# Tuning a minibinder for a Fulvivirga TerB family protein

The target is a TerB family tellurite resistance protein from Fulvivirga, possibly a single domain of it.

Target sequence: MIFRRKSSKEEAKKLEESHLKNLMVLAKADGHLSEIELHLLEAIAHRIGLTKEDISTIEQQLDKIEFVLPEKYDDRLEQFEDLLTLMAIDGNIDPEEEEICRKFGKHYELMEATIEKMIDKHR

Starting binder: SREDFEVALLAAKQLQIVKRIARAQARGEADEGYVREIIRRLRGYVRRFEREGDEAMARFFRYLISKIQ

Predicted starting complex, target first:
């Protein structure tokens, strides 16, 4: 029980950090990093309990943020679905946005058929 | 938690909407009725997060309003 609780806590924190980083990578993909994205990062980081040191580190490396691949396949699907939901701001993803989504789907190491099927649900 | 990520998605969607409005405003093409609707929605989020005691998220939504008001 103690071991399982400790492992689950560490796994959950890593997943939350990777999800936040991947959301910031998507937000950055529209061509520039801006002050508005930094405010979002800070607000979300406080909510999920990241330390002041964690937040400072992320902010200092924001222009160098690299994609973080989740270890579990179901987590990859969940994160990709969240990114598609973000890209479908008006309920649809236009053709230019679809190419960006395919790029992120490949970063999640999803099969091309899975990527297209998930994108189709947001078309 | 999943709730925390759903809040992050909500906030990120509003950020993208505000960026689209700000770009349209810079081109003189913004729909003022739509902008007022979005500001009303964002003020609702400010009140929600103030009630929940989430001052960082409330501050974020106030910041979004400032970009298009």
């Amino acid at each position: 029980m103690i071991f399982r609780r400790k492992s689950s806590k560490e796994e959950a924190k890593k997943l939350e950090e990777s999800h936040l980083k991947n959301l910031m990578v998507l937000a950055k993909a529209d061509g520039h990093l801006s002050e508005i994205e930094l405010h979002l990062l800070e607000a979300i980081a406080h909510r999920i309990g990241l330390t002041k040191e964690d937040i400072s580190t992320i902010e200092q490396q924001l222009d160098k943020i690299e994609f973080v691949l989740p270890e579990k396949y179901d987590d990859r699907l969940e994160q990709f679905e969240d990114l598609l939901t973000l890209m479908a701001i008006d309920g649809n993803i236009d053709p230019e946005e679809e190419e960006i989504c395919r790029k992120f789907g490949k970063h999640y190491e999803l099969m091309e058929a899975t990527i297209e099927k998930m994108i189709d649900k947001h078309r | 938690s999943r709730e925390d990520f759903e809040v992050a998605l909500l906030a990120a969607k509003q950020l993208q909407i505000v960026k689209r409005i700000a770009r349209a405003q810079a081109r003189g093409e913004a729909d003022e009725g739509y902008v007022r609707e979005i500001i009303r929605r964002l003020r609702g989020y400010v009140r929600r997060f103030e009630r929940e005691g989430d001052e960082a998220m409330a501050r974020f939504f106030r910041y979004l309003i400032s970009k298009i008001q």

All structures and binding outcomes here come from computer prediction, and none has been measured.

## 1. A12F

Predicted affinity rises sharply with A12F. The alanine in the binder's first helix only grazes target L40 and L86, whereas phenylalanine nestles among target L23, L26, A27, L40 and I100. The likely explanation is that the ring fills a hydrophobic pocket that a methyl group leaves mostly empty. The gain comes despite the loss of a salt bridge from binder R20 to target E97. This variant becomes the incumbent, the design that later mutations build on and are compared with.

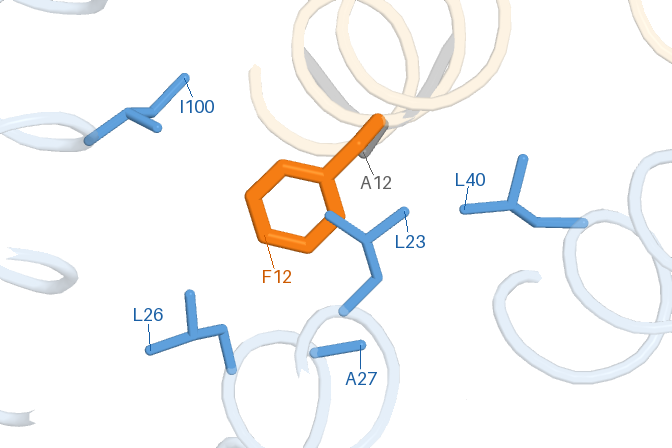
A12F with the old binder overlaid on the new pose, showing the old side chain in gray, the new one in orange and target L23, L26, A27, L40 and I100 in blue. In every panel, a dashed line is a polar contact in that particular model; a bond that most other predictions lack is treated as absent in the text.

## 2. F60V

With F60V, predicted binding is weaker. F60, in the binder's third helix, lies against target H39, L40 and A43, and valine only brushes them. Binder F12 also loses its contact with target L40. Valine keeps the site nonpolar but seems too short to cover it, so F60 stays.

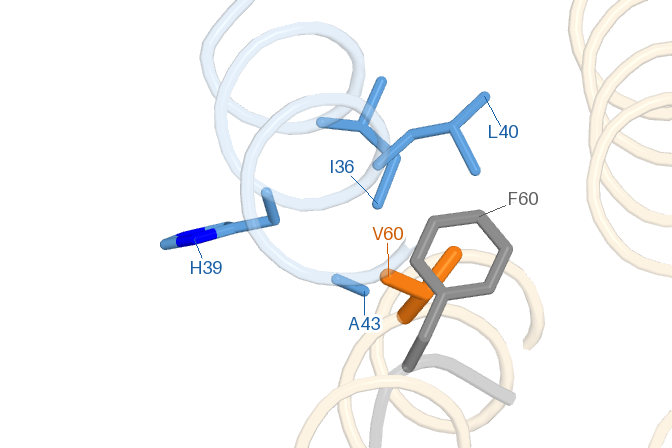
F60V beside target I36, H39, L40 and A43.

## 3. A56F and F60I

The pair A56F and F60I underperforms badly in silico. Binder position 56 trades alanine's contact with target H46 for ring contacts with H39 and A43. Isoleucine at 60 gives up target H39, L40 and A43 and only skims I36. A ring one helical turn away apparently cannot stand in for F60, though the two mutations' effects are not separated here. Neither is kept.

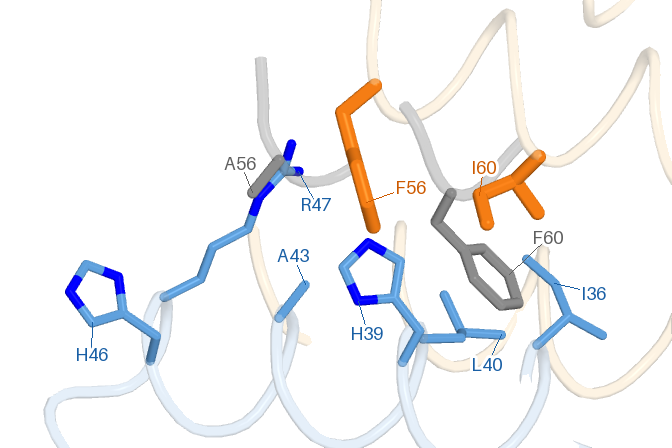
A56F and F60I near target I36, H39, L40, A43, H46 and R47.

## 4. F60E

F60E makes the design far less likely to bind, by the model. No reliable bound structure emerges, so there are no new contacts to read. Phenylalanine covers a largely nonpolar patch at target H39, L40 and A43, and a carboxylate there would probably shed water with little in return. The incumbent stands.

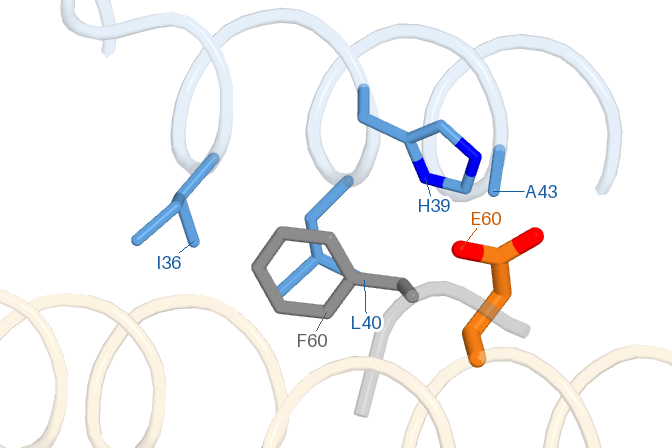
F60E with target I36, H39, L40 and A43.

## 5. V7A and E52P

Predicted affinity falls when V7A is combined with E52P. Alanine in the binder's first helix still touches target R47, as valine does. Proline, in the second helix, loses the glutamate's faint contact with R47, and binder E3 loses its salt bridge to the same arginine. A looser hold on R47 could be responsible, as could proline disturbing the helix. Both mutations are dropped.

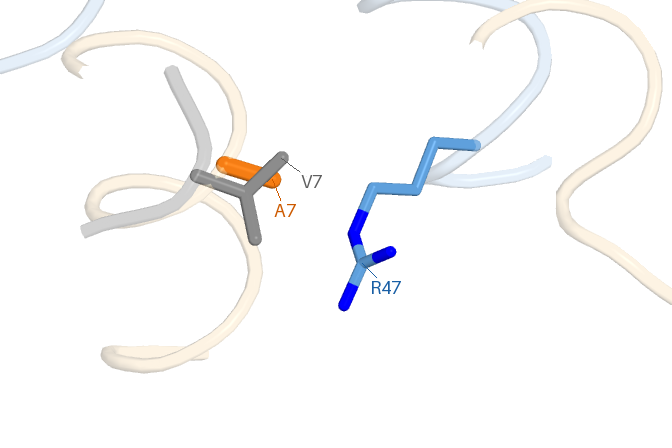
V7A next to target R47.

## 6. V7G and A8F

V7G together with A8F gives much weaker predicted binding, and the model cannot settle on a pose. In the incumbent, binder V7 rests on target R47 and A8 sits against target I44. A phenylalanine may not fit where that alanine does, while glycine removes a side chain and tends to destabilize helices. Either could account for the result, and the pair is discarded.

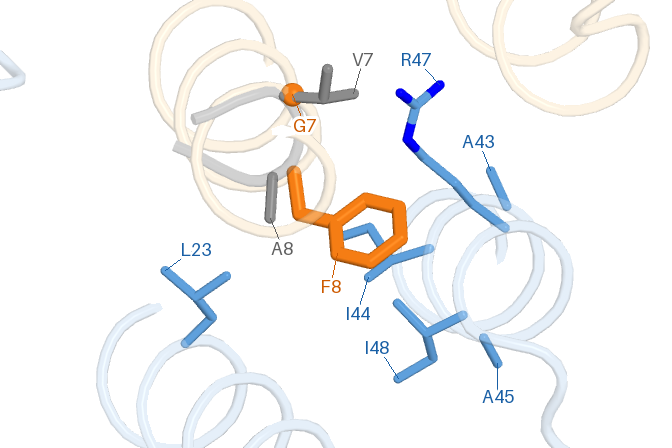
V7G and A8F overlaid on the earlier design's pose, with target L23, A43, I44, A45, R47 and I48.

## 7. A56Y

A56Y leaves predicted affinity essentially unchanged. The alanine in the binder's third helix touches target H46, and tyrosine extends that to E42, A43 and I55. Meanwhile, binder S1 loses its backbone hydrogen bond to target E16, and binder K19 no longer lies against target E37. There is evidently room for a ring here, but the added contact brings no net benefit, so A56 remains.

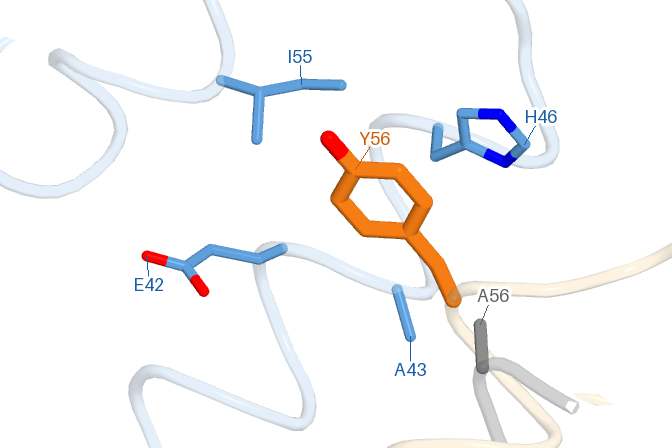
A56Y among target E42, A43, H46 and I55.

## 8. E3Y

The E3Y variant underperforms in silico. Glutamate near the start of the binder's first helix forms a salt bridge with target R47. Tyrosine still lies against that arginine but has no negative charge to offer it. Binder S1 also loses its hydrogen bond to target E16. Charge pairing seems to suit this spot better than an aromatic surface, and E3 is retained.

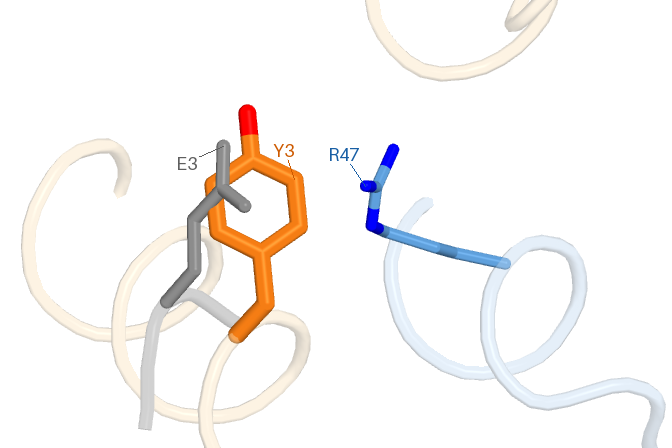
E3Y alongside target R47.

## 9. F12A and E37R

Predicted binding is weaker for F12A with E37R. Returning binder position 12 to alanine vacates the pocket, leaving only glancing contact with target L23 and L40. Binder position 37, in the second helix, has no lasting target contact as either glutamate or arginine. New salt bridges from binder R20 and R41 to target D94 and D90, respectively, do not rescue the variant. The missing ring is the likelier cause, and the incumbent holds.

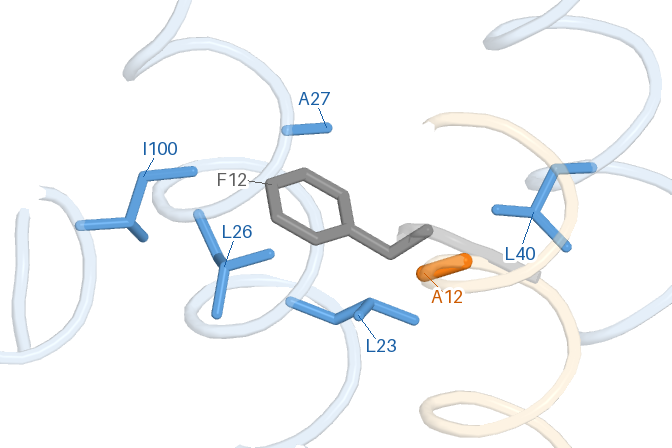
F12A facing target L23, L26, A27, L40 and I100.

## 10. E6L and F12L

E6L plus F12L lowers predicted affinity. Leucine at binder position 12 reaches target L23 and L40 but misses L26, A27 and I100. At position 6, the glutamate lies against target L86, yet the more hydrophobic leucine finds no consistent partner. Both sites lose contact, so the cost cannot be assigned to one, but leucine looks like an incomplete filling for the pocket. Neither mutation carries forward.

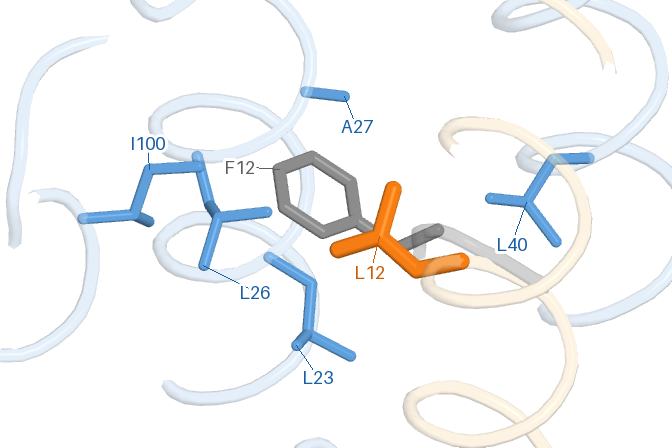
F12L with target L23, L26, A27, L40 and I100.

## 11. R2Y and A8R

By the model, R2Y with A8R is far less likely to bind, and it yields no trustworthy pose. In the incumbent's first helix, R2 touches target L86 and A8 touches target I44. Arginine at 8 would push a long, charged side chain toward a nonpolar surface, close to the like-charged target R47. That fits the idea that position 8 needs to be small, although R2Y may contribute too. The variant is set aside.

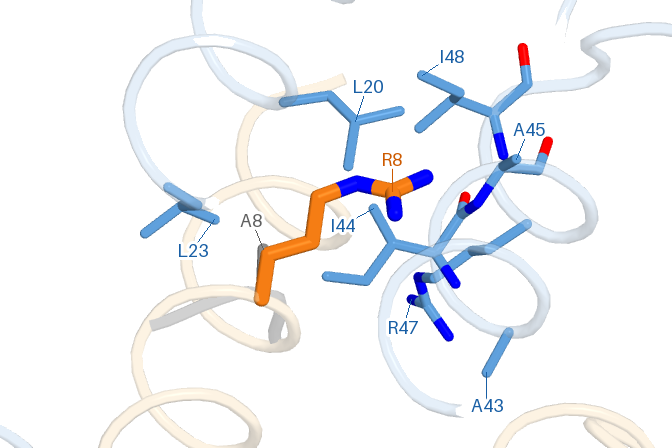
A8R overlaid on the earlier design's pose, near target L20, L23, A43, I44, A45, R47 and I48.

## 12. A11V and R20H

Predicted affinity falls steeply with A11V and R20H, and the binder docks differently. In the first helix, A11 grazes target L40, while R20 lies against target E96 and forms a salt bridge with E99. In the new pose, V11 meets target I100 and H20 meets target L40. Losing arginine's charge beside an acidic patch, or adding bulk at 11, might dislodge the original arrangement. The incumbent is unchanged.

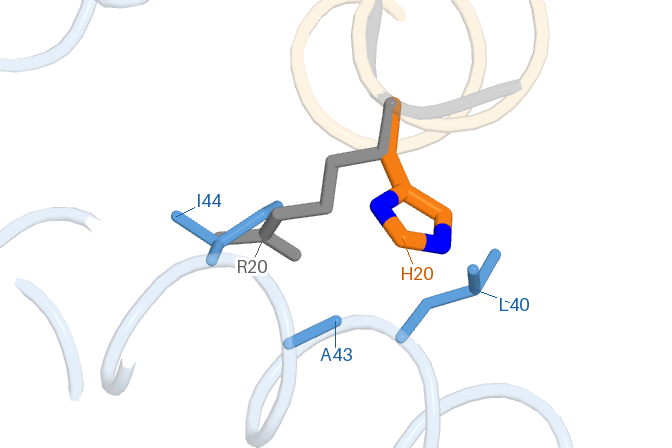
R20H with the old binder overlaid on the new pose, beside target L40, A43 and I44.

## 13. F12L and L15F

Combining F12L and L15F makes predicted binding much weaker. Leucine at binder position 12 now only skims target L23 and L40. One turn along the helix, F15 keeps leucine's contacts with target I36 and E37 but loses L40, and binder K19 loses its salt bridge to target E37. Moving the ring from 12 to 15 appears to underfill the pocket and may hold the helix off the surface. Both changes are rejected.

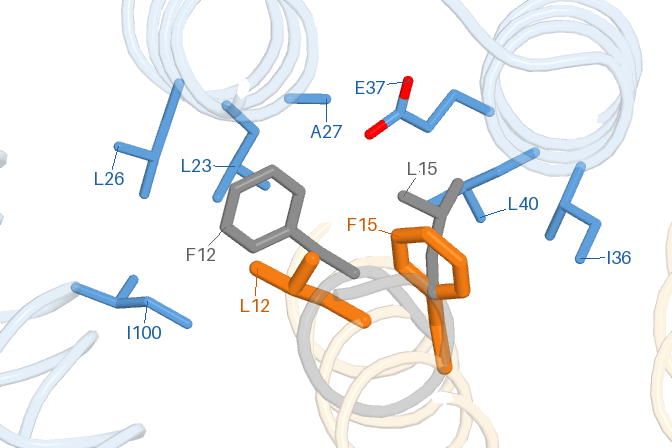
F12L and L15F against target L23, L26, A27, I36, E37, L40 and I100.

## 14. E6R and M57I

The variant carrying E6R and M57I outperforms the incumbent in silico. Arginine at binder position 6 keeps the contact with target L86 and adds D82, replacing a negative charge near that aspartate with a positive one. In the third helix, position 57 shifts from target A43 and I44 to A43 and R47. Binder R2 gains a salt bridge to target E78, while E3 loses its bridge to R47. Better charge matching is a plausible reason, but neither mutation is tested alone. Both pass into the new incumbent.

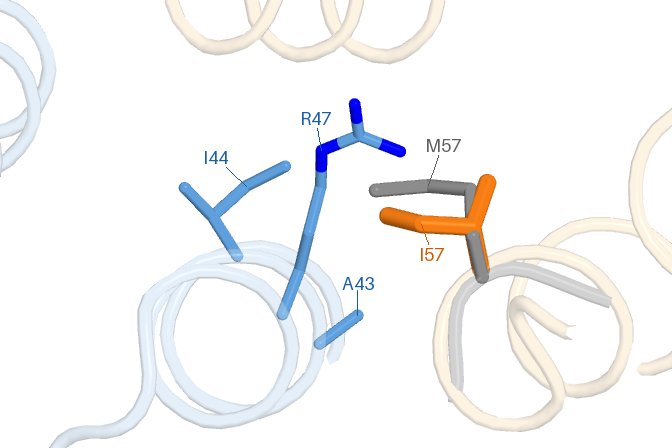
M57I with the old binder overlaid on the new pose, beside target A43, I44 and R47.

## 15. I57M and L64G

With I57M and L64G, predicted affinity falls. Methionine at binder position 57 keeps target A43 but loses R47. Further along the third helix, L64 rests on target I36, which glycine scarcely reaches. Glycine could also loosen the helix, and binder F60 does slip off target A43. This result therefore cannot show that isoleucine beats methionine at 57. I57 and L64 stay.

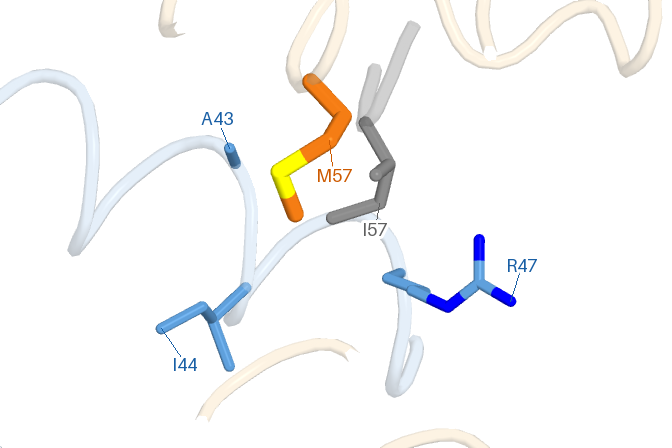
I57M near target A43, I44 and R47.

## 16. K13R

K13R underperforms by a wide margin in silico. In the binder's first helix, K13 hydrogen-bonds to the backbone of target M87, lies against M87 and E97, and forms a salt bridge with E97. Arginine preserves all of this except the close packing with E97, and binder R23 loses its salt bridge to target E96. These modest differences do not really explain so large a drop. The site may favor lysine's compact tip, and K13 is kept.

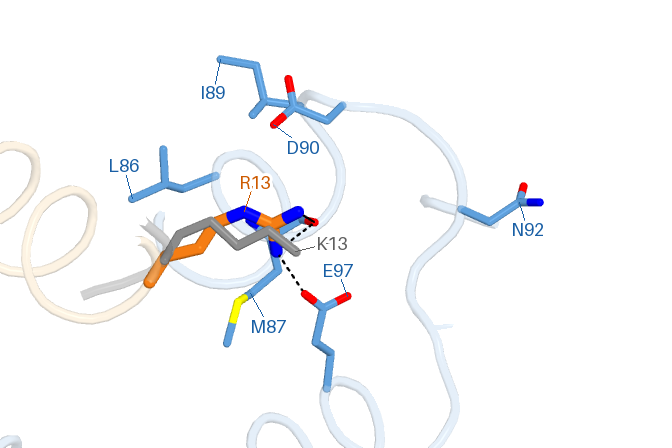
K13R among target L86, M87, I89, D90, N92 and E97.

## 17. L10M

L10M leaves the design less likely to bind, by the model. Leucine in the binder's first helix leans on target L86, whereas methionine makes no stable contact with the target. Both are nonpolar, but the branched leucine probably presents a better-shaped surface than the more flexible methionine. The incumbent keeps L10.

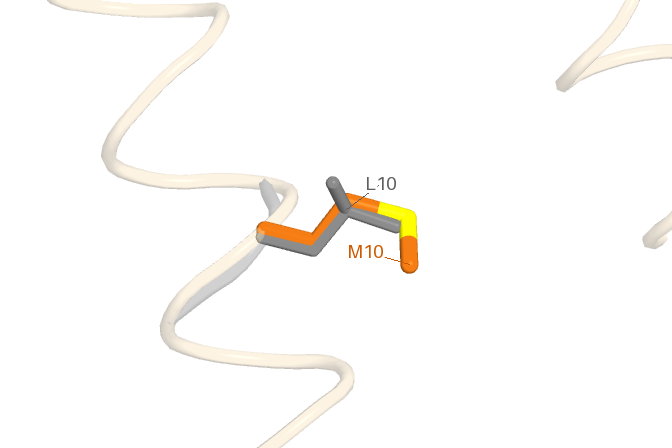
L10M with the old binder overlaid on the new pose and no target residue close enough to draw.

## 18. F5Y and L15V

Predicted binding is stronger with F5Y and L15V, both in the binder's first helix. Tyrosine keeps phenylalanine's contacts with target H19 and Q79, trades F104 for D82, and adds a hydrogen bond to target Y108. Valine at 15 retains target I36 but gives up E37 and L40. Elsewhere, binder Q16 meets target E97 and binder K67 forms a salt bridge with target E35. A hydroxyl with a ready partner is an appealing explanation, though the smaller valine may also help the helix settle. This variant takes over as the incumbent.

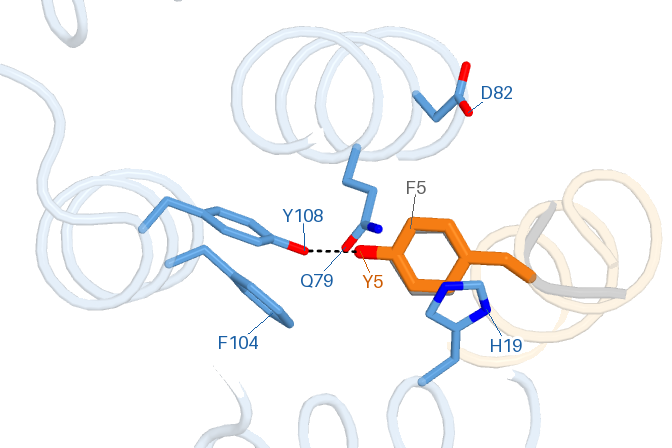
F5Y with target H19, Q79, D82, F104 and Y108.

## 19. K13R and Q16N

Predicted affinity drops heavily with K13R and Q16N. Binder K13 hydrogen-bonds to the backbone of target M87 and N92. Arginine loses those bonds and the close packing with E97, although it keeps the E97 salt bridge and adds one to D90. The shorter asparagine at 16 leaves target E97 and only brushes I100. Since K13R also does poorly alone in variant 16, it is the main suspect. Neither mutation is adopted.

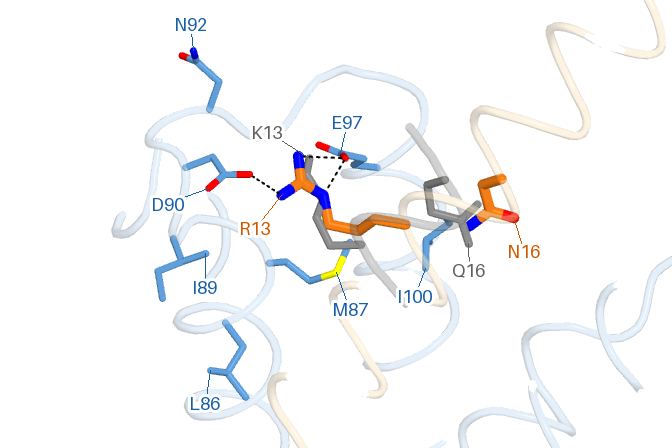
K13R and Q16N near target L86, M87, I89, D90, N92, E97 and I100.

## The best design

Variant 18 is the best overall, carrying F5Y, E6R, A12F, L15V and M57I. Its predicted binding is far stronger than the starting design's, and the model is confident in its interface.

Final binder: SREDYRVALLAFKQVQIVKRIARAQARGEADEGYVREIIRRLRGYVRRFEREGDEAIARFFRYLISKIQ

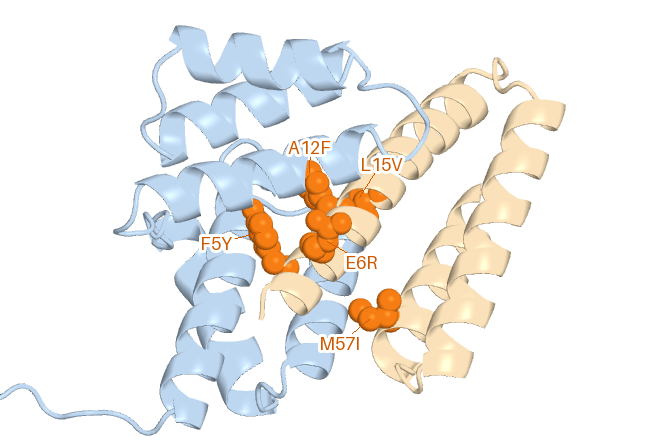
The whole final complex, with the target in pale blue, the binder in pale orange and side chains that differ from the start as orange spheres.

## What this target wants

The predictions favor a hydrophobic center built on the binder's first and third helices. The clearest preferences are phenylalanine at 12, in the pocket around target L23, A27, L40 and I100, and phenylalanine at 60, over target H39, L40 and A43. They also favor leucine at 10 against target L86, and lysine at 13, where it meets target E97 and the backbone of M87 and N92.

Around that center, the favored design matches the target's charges. Binder R2 and R6 face target E78 and D82, while R20, R23 and R41 face the acidic stretch from target D90 to E97. Binder D4 and D54 pair with target R47. Tyrosine at 5 supplies a hydrogen bond to target Y108, and V15 and I57 add nonpolar contact, but the support for these three and for R6 comes only from paired mutations.

The predictions argue against smaller side chains at 12 or 60, a negative charge at 60, arginine at 13, methionine at 10 and tyrosine at 3. More tentatively, they disfavor bulk at 8, loss of the positive charge at 20, and glycine or proline in the helices. Extra contact is not enough in itself, since tyrosine at 56 touches more of the target with no predicted gain.